The target is a DUF5640 domain-containing protein from Sphingobacteriaceae.

Target sequence: MKKLLTTLLVVISLISCSGDDGIADLFVPNLSNQWESNRDTFFFFTADERDVNESTLTGNEQNNLGDIHNFTGRFKDYDIEFTFLEGPEKEVKYTGKFIKDSNPLTIKVTGTNGKKLEITQRLNN

Starting nanobody, numbered sequentially along the chain: DVQLVESGGGLVQAGGSLRLSCAASGFTFSFEWVYWGRQAPGKGREWVSDISGDGSFKYYASSVKGRFTISRDNAKNTLYLQMNNLKPEDTALYYCVKDIYTRGRMLDVWGQGTQVTVSS

The predicted pose of the binder on its target:
Amino acid sequence: MKKLLTTLLVVISLISCSGDDGIADLFVPNLSNQWESNRDTFFFFTADERDVNESTLTGNEQNNLGDIHNFTGRFKDYDIEFTFLEGPEKEVKYTGKFIKDSNPLTIKVTGTNGKKLEITQRLNN
Amino acid sequence: DVQLVESGGGLVQAGGSLRLSCAASGFTFSFEWVYWGRQAPGKGREWVSDISGDGSFKYYASSVKGRFTISRDNAKNTLYLQMNNLKPEDTALYYCVKDIYTRGRMLDVWGQGTQVTVSS
């Protein structure tokens, strides 16, 4: 029995009952802490609005040489995009997803230059 | 299995229009980003446009912005690319693309492509 039906029943009654029941997957990402990338860099994110499922964001990527490359972007539920403002990938846009049920939380994105990033949240105190 | 089948290509005069379609199966289409890419003769693959699962995010390469429009019909599991004011440099094999995320790895699935040829 799908308990989410009471809030979104109108949407479900108009959409298929497959594994995607037509209910939008609401997700409030926790963007805190340092994140580690598959290219040996660190990522930091700041949402412009706290505790929401959709917001603009800012952030940066830091390499092991101390270079910091800023970006700006947005998220909505599991969708995320950001565009580098500086560095070797200036103007490259990355688009993709927070990976549902990942632990630690993982972002997988593809750049307009074809490069792929896997960015995993570091869980520490 | 993820399957992507493109259609709608053809021969068209410069300034003309075409609408490409991509029939998708094997994944939850309404949840996933999907992309259009292209490959011109003698050149590498080029990203053209992408769209988020619910269509709220849409992005375009600068070379096509203002002329091409990406859209999707989630009830029909179909991705579209409306191409207007076509130029000879738009001549390419056009692909529908889907990333797959498994076991910490990222892979692309590309369709077989549909040829667009723009004559001057």

All structures and effects on binding described here are computed predictions, not measurements.

## Step 1: M106->F

The change M106->F, in the binder's CDR3, has a large positive predicted effect and gives the new running best. The starting design has no reliable placement on the target, whereas F106 now rests against target K108, V109, K116 and E118. A rigid ring probably covers valine and the hydrocarbon stems of these charged residues better than flexible methionine.

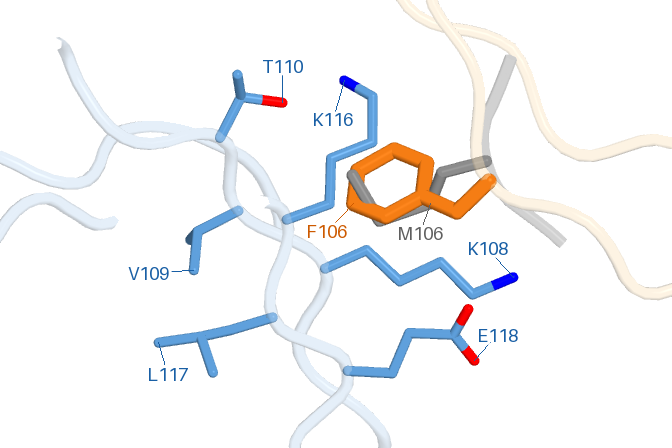
M106->F, with the old side chain in gray, the new one in orange, and target residues including K108, V109, K116 and E118 in blue. Throughout, dashed lines are the polar contacts of just the one model drawn; only those that persist from model to model count as bonds in the text.

## Step 2: F31->V, D54->G, D108->E

Together, F31->V in CDR1, D54->G in CDR2 and D108->E in CDR3 are expected to hurt badly. In the running best, F31 lies against target Y78 and K97, while binder D54 and D108 form salt bridges with target K76 and K116, respectively. The variant cannot be placed reliably, and this step does not separate the three effects.

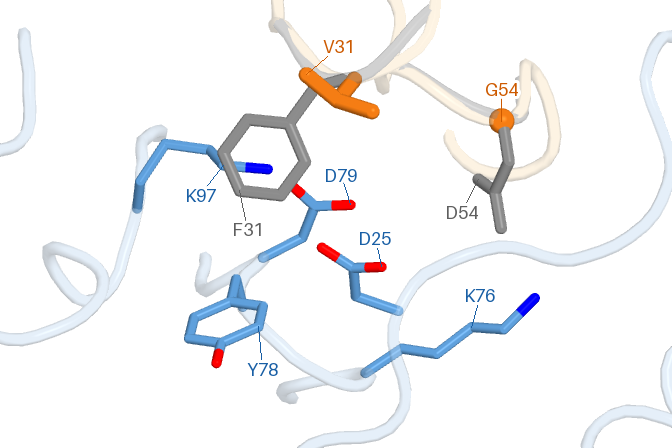
F31->V and D54->G overlaid on the earlier pose, near target K76, Y78, D79 and K97.

## Step 3: F57->L

For F57->L in CDR2, the predicted effect is strongly negative. F57 covers target strand residues R74, F75, K76 and D79, and with leucine no dependable complex emerges. The smaller, branched side chain may be a poor substitute for a flat ring.

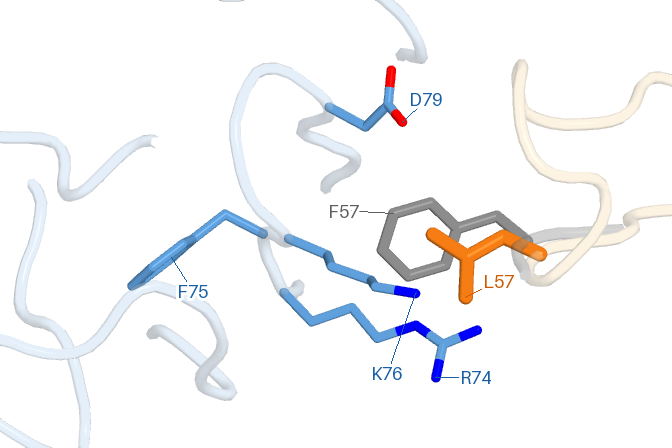
F57->L overlaid on the earlier pose, with target R74, F75, K76 and D79.

## Step 4: W33->Y

W33->Y in CDR1 is expected to hurt greatly. W33 sits against target D79, T95, G96 and K97, with hydrogen bonds to D79 and the G96 backbone. Tyrosine leaves the binder's position uncertain, probably because it cannot reproduce the indole's breadth and hydrogen-bond geometry.

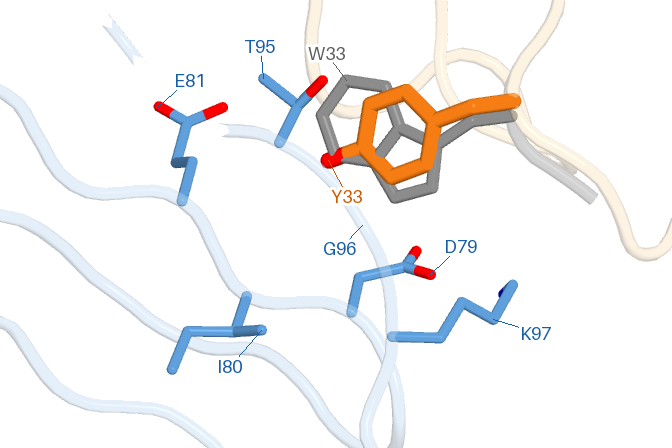
W33->Y beside target D79, T95, G96 and K97.

## Step 5: F57->Y

The CDR2 change F57->Y has a large negative predicted effect. It adds only a hydroxyl to the ring that meets target R74, F75, K76 and D79, yet the binder has no convincing placement. That polar tip may lack room or a suitable partner.

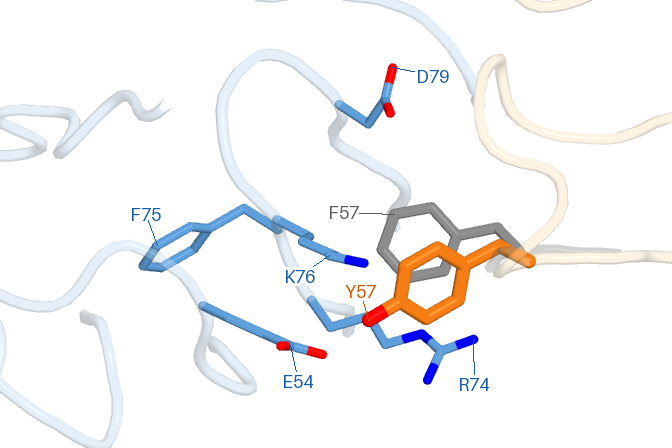
F57->Y on the earlier pose, near target R74, F75, K76 and D79.

## Step 6: Y35->S

In CDR1, Y35->S is expected to hurt severely. Y35 only grazes target T110, so its contacts do not explain why the serine variant lacks a well-defined complex.

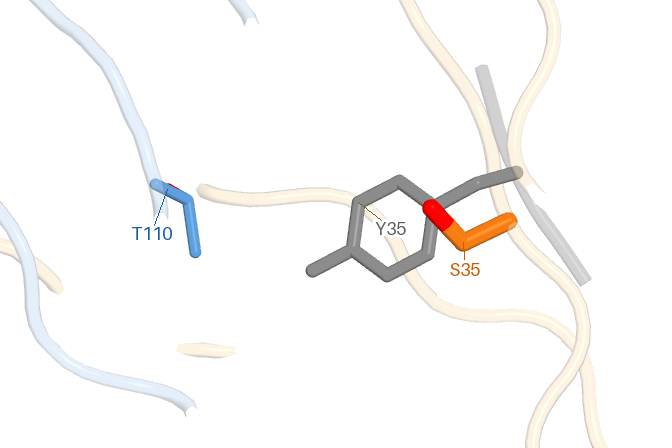
Y35->S next to target T110.

## Step 7: S30->F, F57->Y, D99->F

Combining S30->F, F57->Y and D99->F, one in each CDR, has a strongly negative predicted effect. Beforehand, S30 has no lasting target contact, F57 covers the patch around target F75, and D99 brushes target T110 and K116. The new contacts are uncertain. F57->Y alone gives a similar outcome, so the other changes cannot be judged.

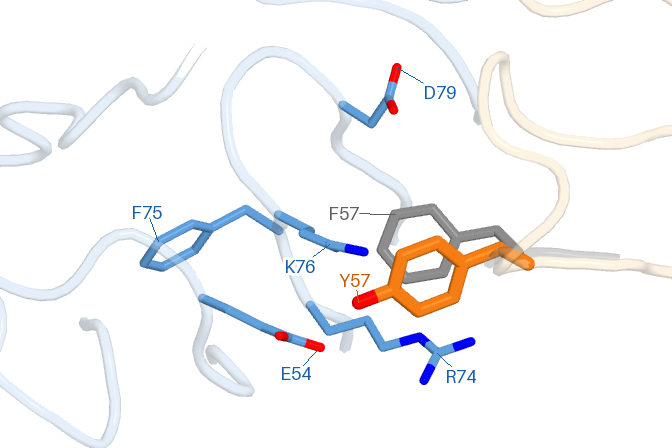
F57->Y superimposed on the earlier pose, with target R74, F75, K76 and D79.

## Step 8: W33->S

The predicted effect of W33->S in CDR1 is large and negative. Serine is presumably too short to replace tryptophan's packing and hydrogen bonds around target D79 and G96. As with tyrosine, no reliable arrangement is found.

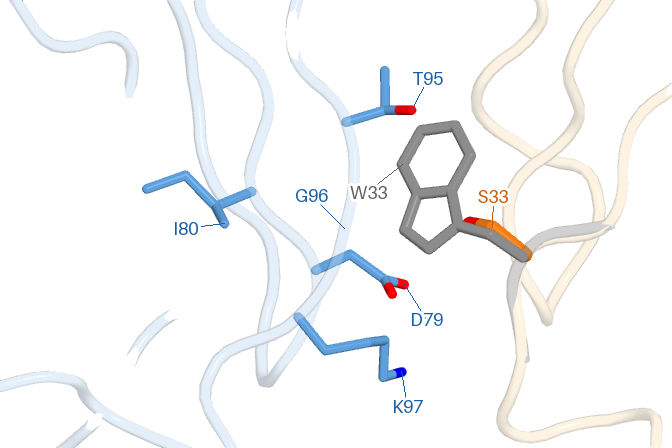
W33->S on the earlier pose, beside target D79, T95, G96 and K97.

## Step 9: F31->V, S56->T, F106->V

F31->V in CDR1, S56->T in CDR2 and F106->V in CDR3 are jointly expected to hurt a great deal. They remove one ring from target Y78 and K97 and another from the patch around target V109, while S56 has only glancing contact to lose. Reduced packing may explain the variant's uncertain placement, though no single change can be blamed.

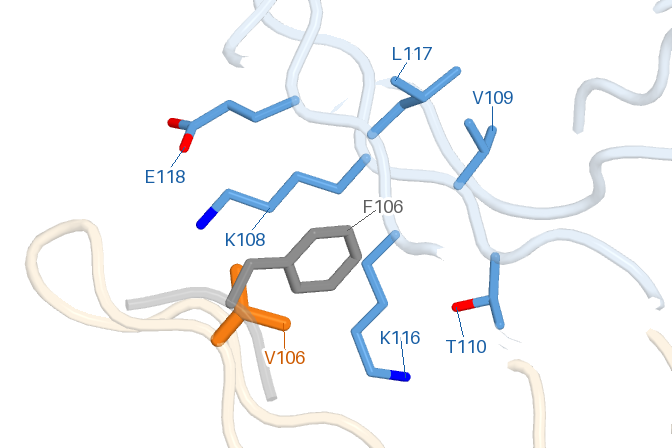
F106->V among target K108, V109, K116 and E118.

## Step 10: F57->W

F57->W in CDR2 is expected to hurt, though less than leucine or tyrosine. Tryptophan keeps the phenylalanine's partners and also reaches target I80 and E81. Elsewhere, binder D99 gains a salt bridge to target K116, but W33 loses its packing against target D79. The larger ring may suit the patch while disturbing the neighbouring fit.

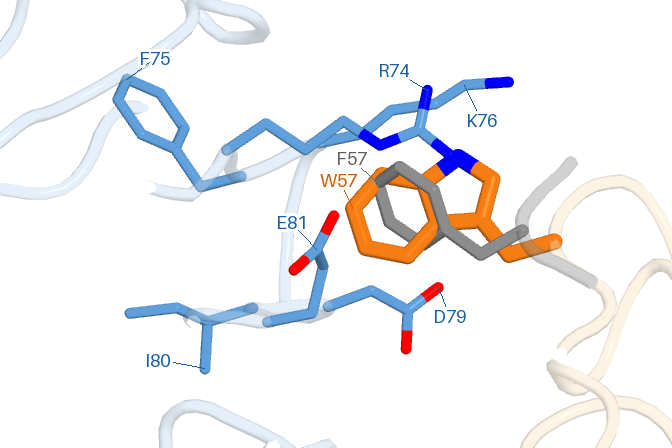
F57->W with target R74, F75, K76, D79, I80 and E81.

## Step 11: D108->E

On its own, D108->E in CDR3 has a strongly negative predicted effect. D108 forms a salt bridge with target K116, and glutamate yields no trustworthy complex despite having the same charge. Its extra length may be hard to accommodate.

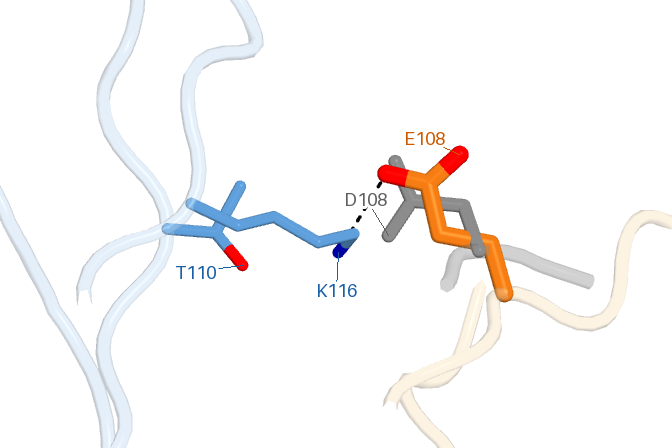
D108->E near target T110 and K116.

## Step 12: Y59->F

Y59->F in CDR2 is expected to help, and it joins F106 in the running best. Both rings lie against target E81, K93 and T95, but tyrosine's hydrogen bond to E81 is now gone. That bond may not repay the cost of taking the hydroxyl out of water.

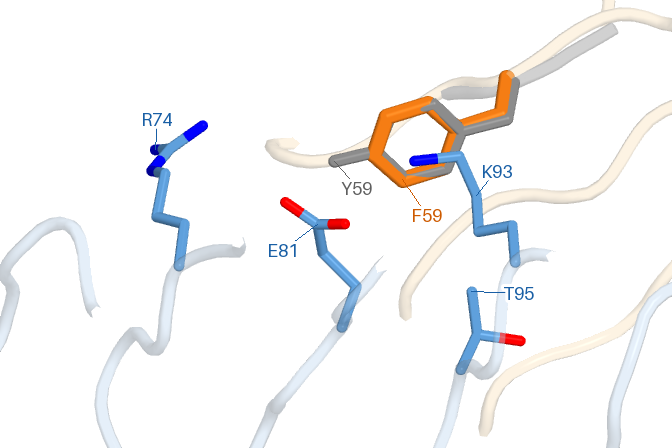
Y59->F beside target R74, E81, K93 and T95.

## Step 13: F57->Y

With F59 in place, F57->Y is again expected to hurt badly. F57 now touches target E81 as well as its earlier partners, while the tyrosine variant has no settled position. The hydroxyl seems unwelcome whichever of the two rings occupies position 59.

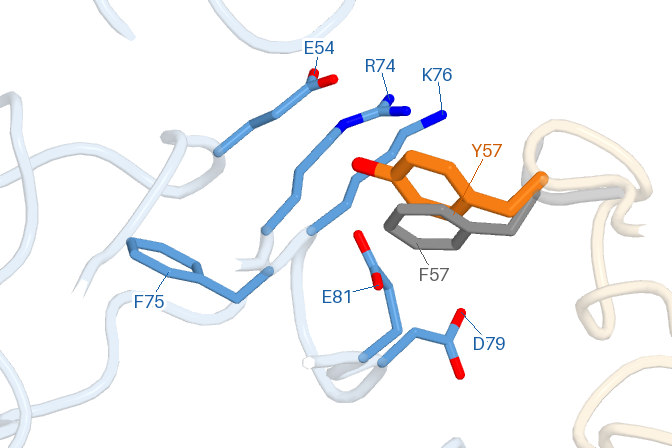
F57->Y overlaid on the earlier pose, with target R74, F75, K76, D79 and E81.

## Step 14: Y35->H, S56->F, F59->Y

The predicted effect of Y35->H in CDR1 with S56->F and F59->Y in CDR2 is negative. Position 35 shifts its faint contact from target T110 to T95, and F56 reaches target E54 in addition to K76. Y59 regains the hydrogen bond to target E81 but stops packing against T95, which also loses its hydrogen bond with binder D50. A poorer fit around T95 could contribute, although the changes are not isolated.

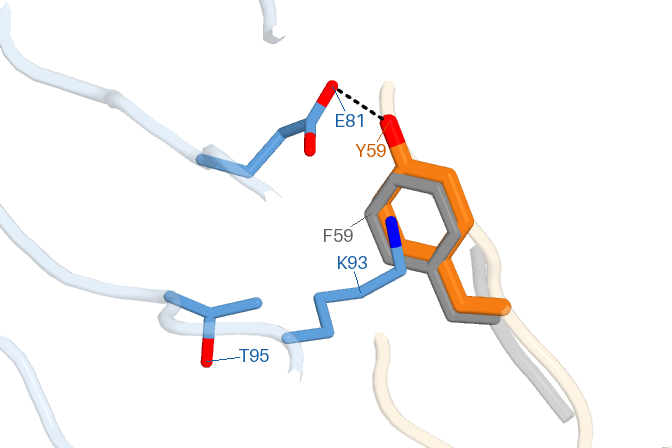
F59->Y with target E81, K93 and T95.

## Step 15: F31->R, G55->S, D108->S

As a group, F31->R in CDR1, G55->S in CDR2 and D108->S in CDR3 have a positive predicted effect, and all three enter the running best. R31 gives up the ring's packing against target Y78 and K97, keeps the backbone hydrogen bond to K97, and adds a salt bridge to its contact with target loop residue D25. Position 55 makes no steady contact before or after. S108 holds target K116 by a hydrogen bond in place of a salt bridge. Pairing with acidic D25 is a plausible benefit, but the credit belongs to the set.

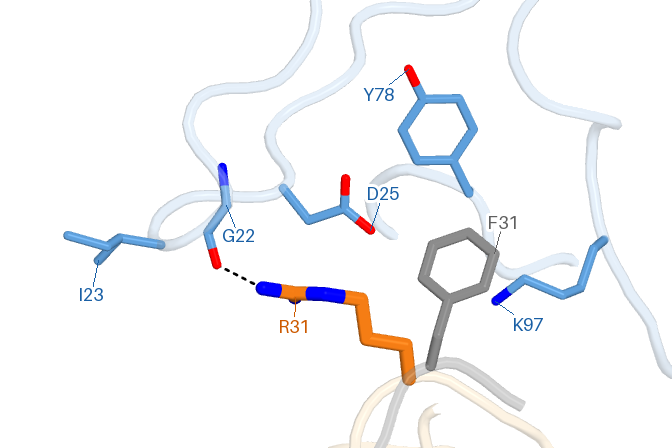
F31->R near target I23, D25, Y78 and K97.

## Step 16: F57->E

F57->E in CDR2 is expected to hurt greatly. The binder has no reliable placement without the ring. Although target R74 and K76 are basic, glutamate offers little packing surface and may be repelled by target D79 and E81.

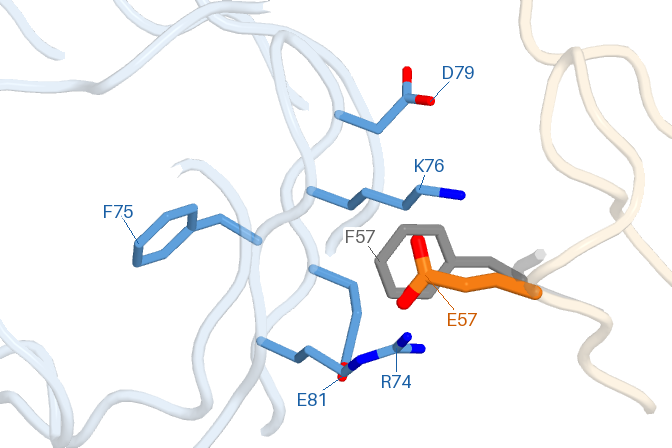
F57->E on the earlier pose, among target R74, F75, K76, D79 and E81.

## Step 17: R31->W

For R31->W in CDR1, the predicted effect is negative. Tryptophan keeps the backbone hydrogen bond to target K97 and lies against Y78, K97 and K100, but the D25 salt bridge disappears. Binder S56 gains a hydrogen bond to target K76, while F106 loses contact with target E118. Aromatic packing here apparently does not make up for the losses.

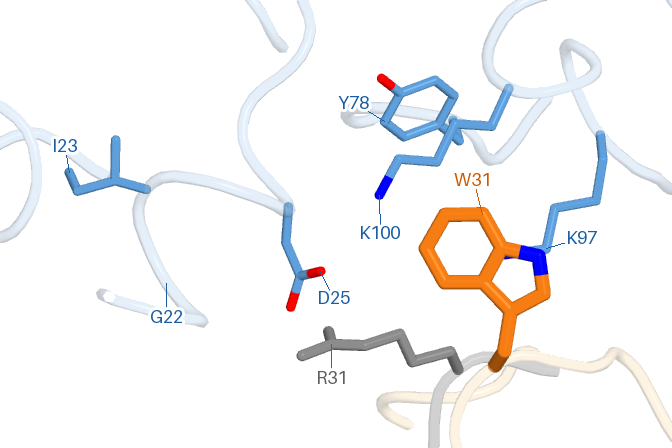
R31->W beside target D25, Y78, K97 and K100.

## Step 18: D99->T

The CDR3 change D99->T has a large negative predicted effect. In the running best, D99 forms a hydrogen bond with target T110 and a salt bridge with K116. Neutral threonine cannot keep that charge pair, which may be why the complex becomes uncertain.

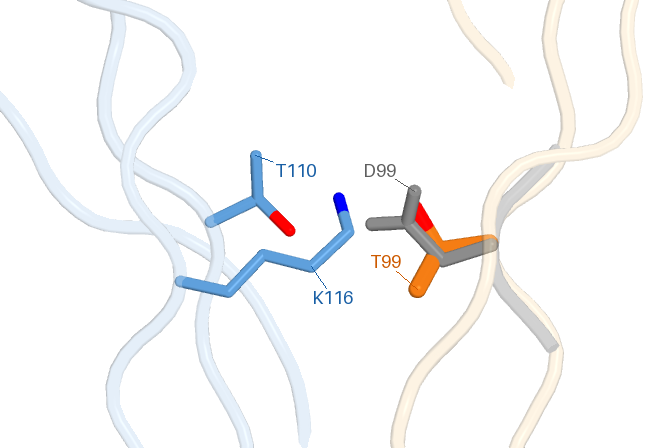
D99->T overlaid on the earlier pose, with target T110 and K116.

## The overall best and what the target wants

The best design comes from step 15. It carries F31->R, G55->S, Y59->F, M106->F and D108->S, whose combined predicted effect is strongly positive relative to the start.

Final sequence: DVQLVESGGGLVQAGGSLRLSCAASGFTFSREWVYWGRQAPGKGREWVSDISGDSSFKFYASSVKGRFTISRDNAKNTLYLQMNNLKPEDTALYYCVKDIYTRGRFLSVWGQGTQVTVSS

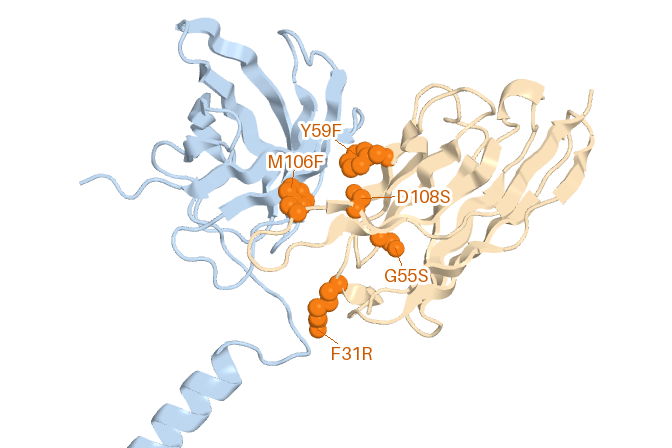
The whole final complex, with the target pale blue, the binder pale orange and side chains that differ from the start as orange spheres.

The predictions favor aromatic side chains across the target's strands: tryptophan at binder position 33 against D79 and G96, and phenylalanine at 57 over R74 to K76, at 59 by E81, K93 and T95, and at 106 by V109 and K116. They also favor keeping Y35, despite its light contact. Binder W47 and Y101 add packing, but neither is varied here.

Around these rings, the predictions favor matched polar groups, most clearly aspartate at 99 facing target K116. Arginine at 31 by target D25, aspartate at 54 by target K76 and serine at 108 belong to the preferred design, though their individual contributions are less certain.

The changes expected to hurt, and so best avoided, include smaller residues at 33 or 35, a ring hydroxyl at 57 or 59, leucine or glutamate at 57, tryptophan at 31 or 57, threonine at 99 and glutamate at 108.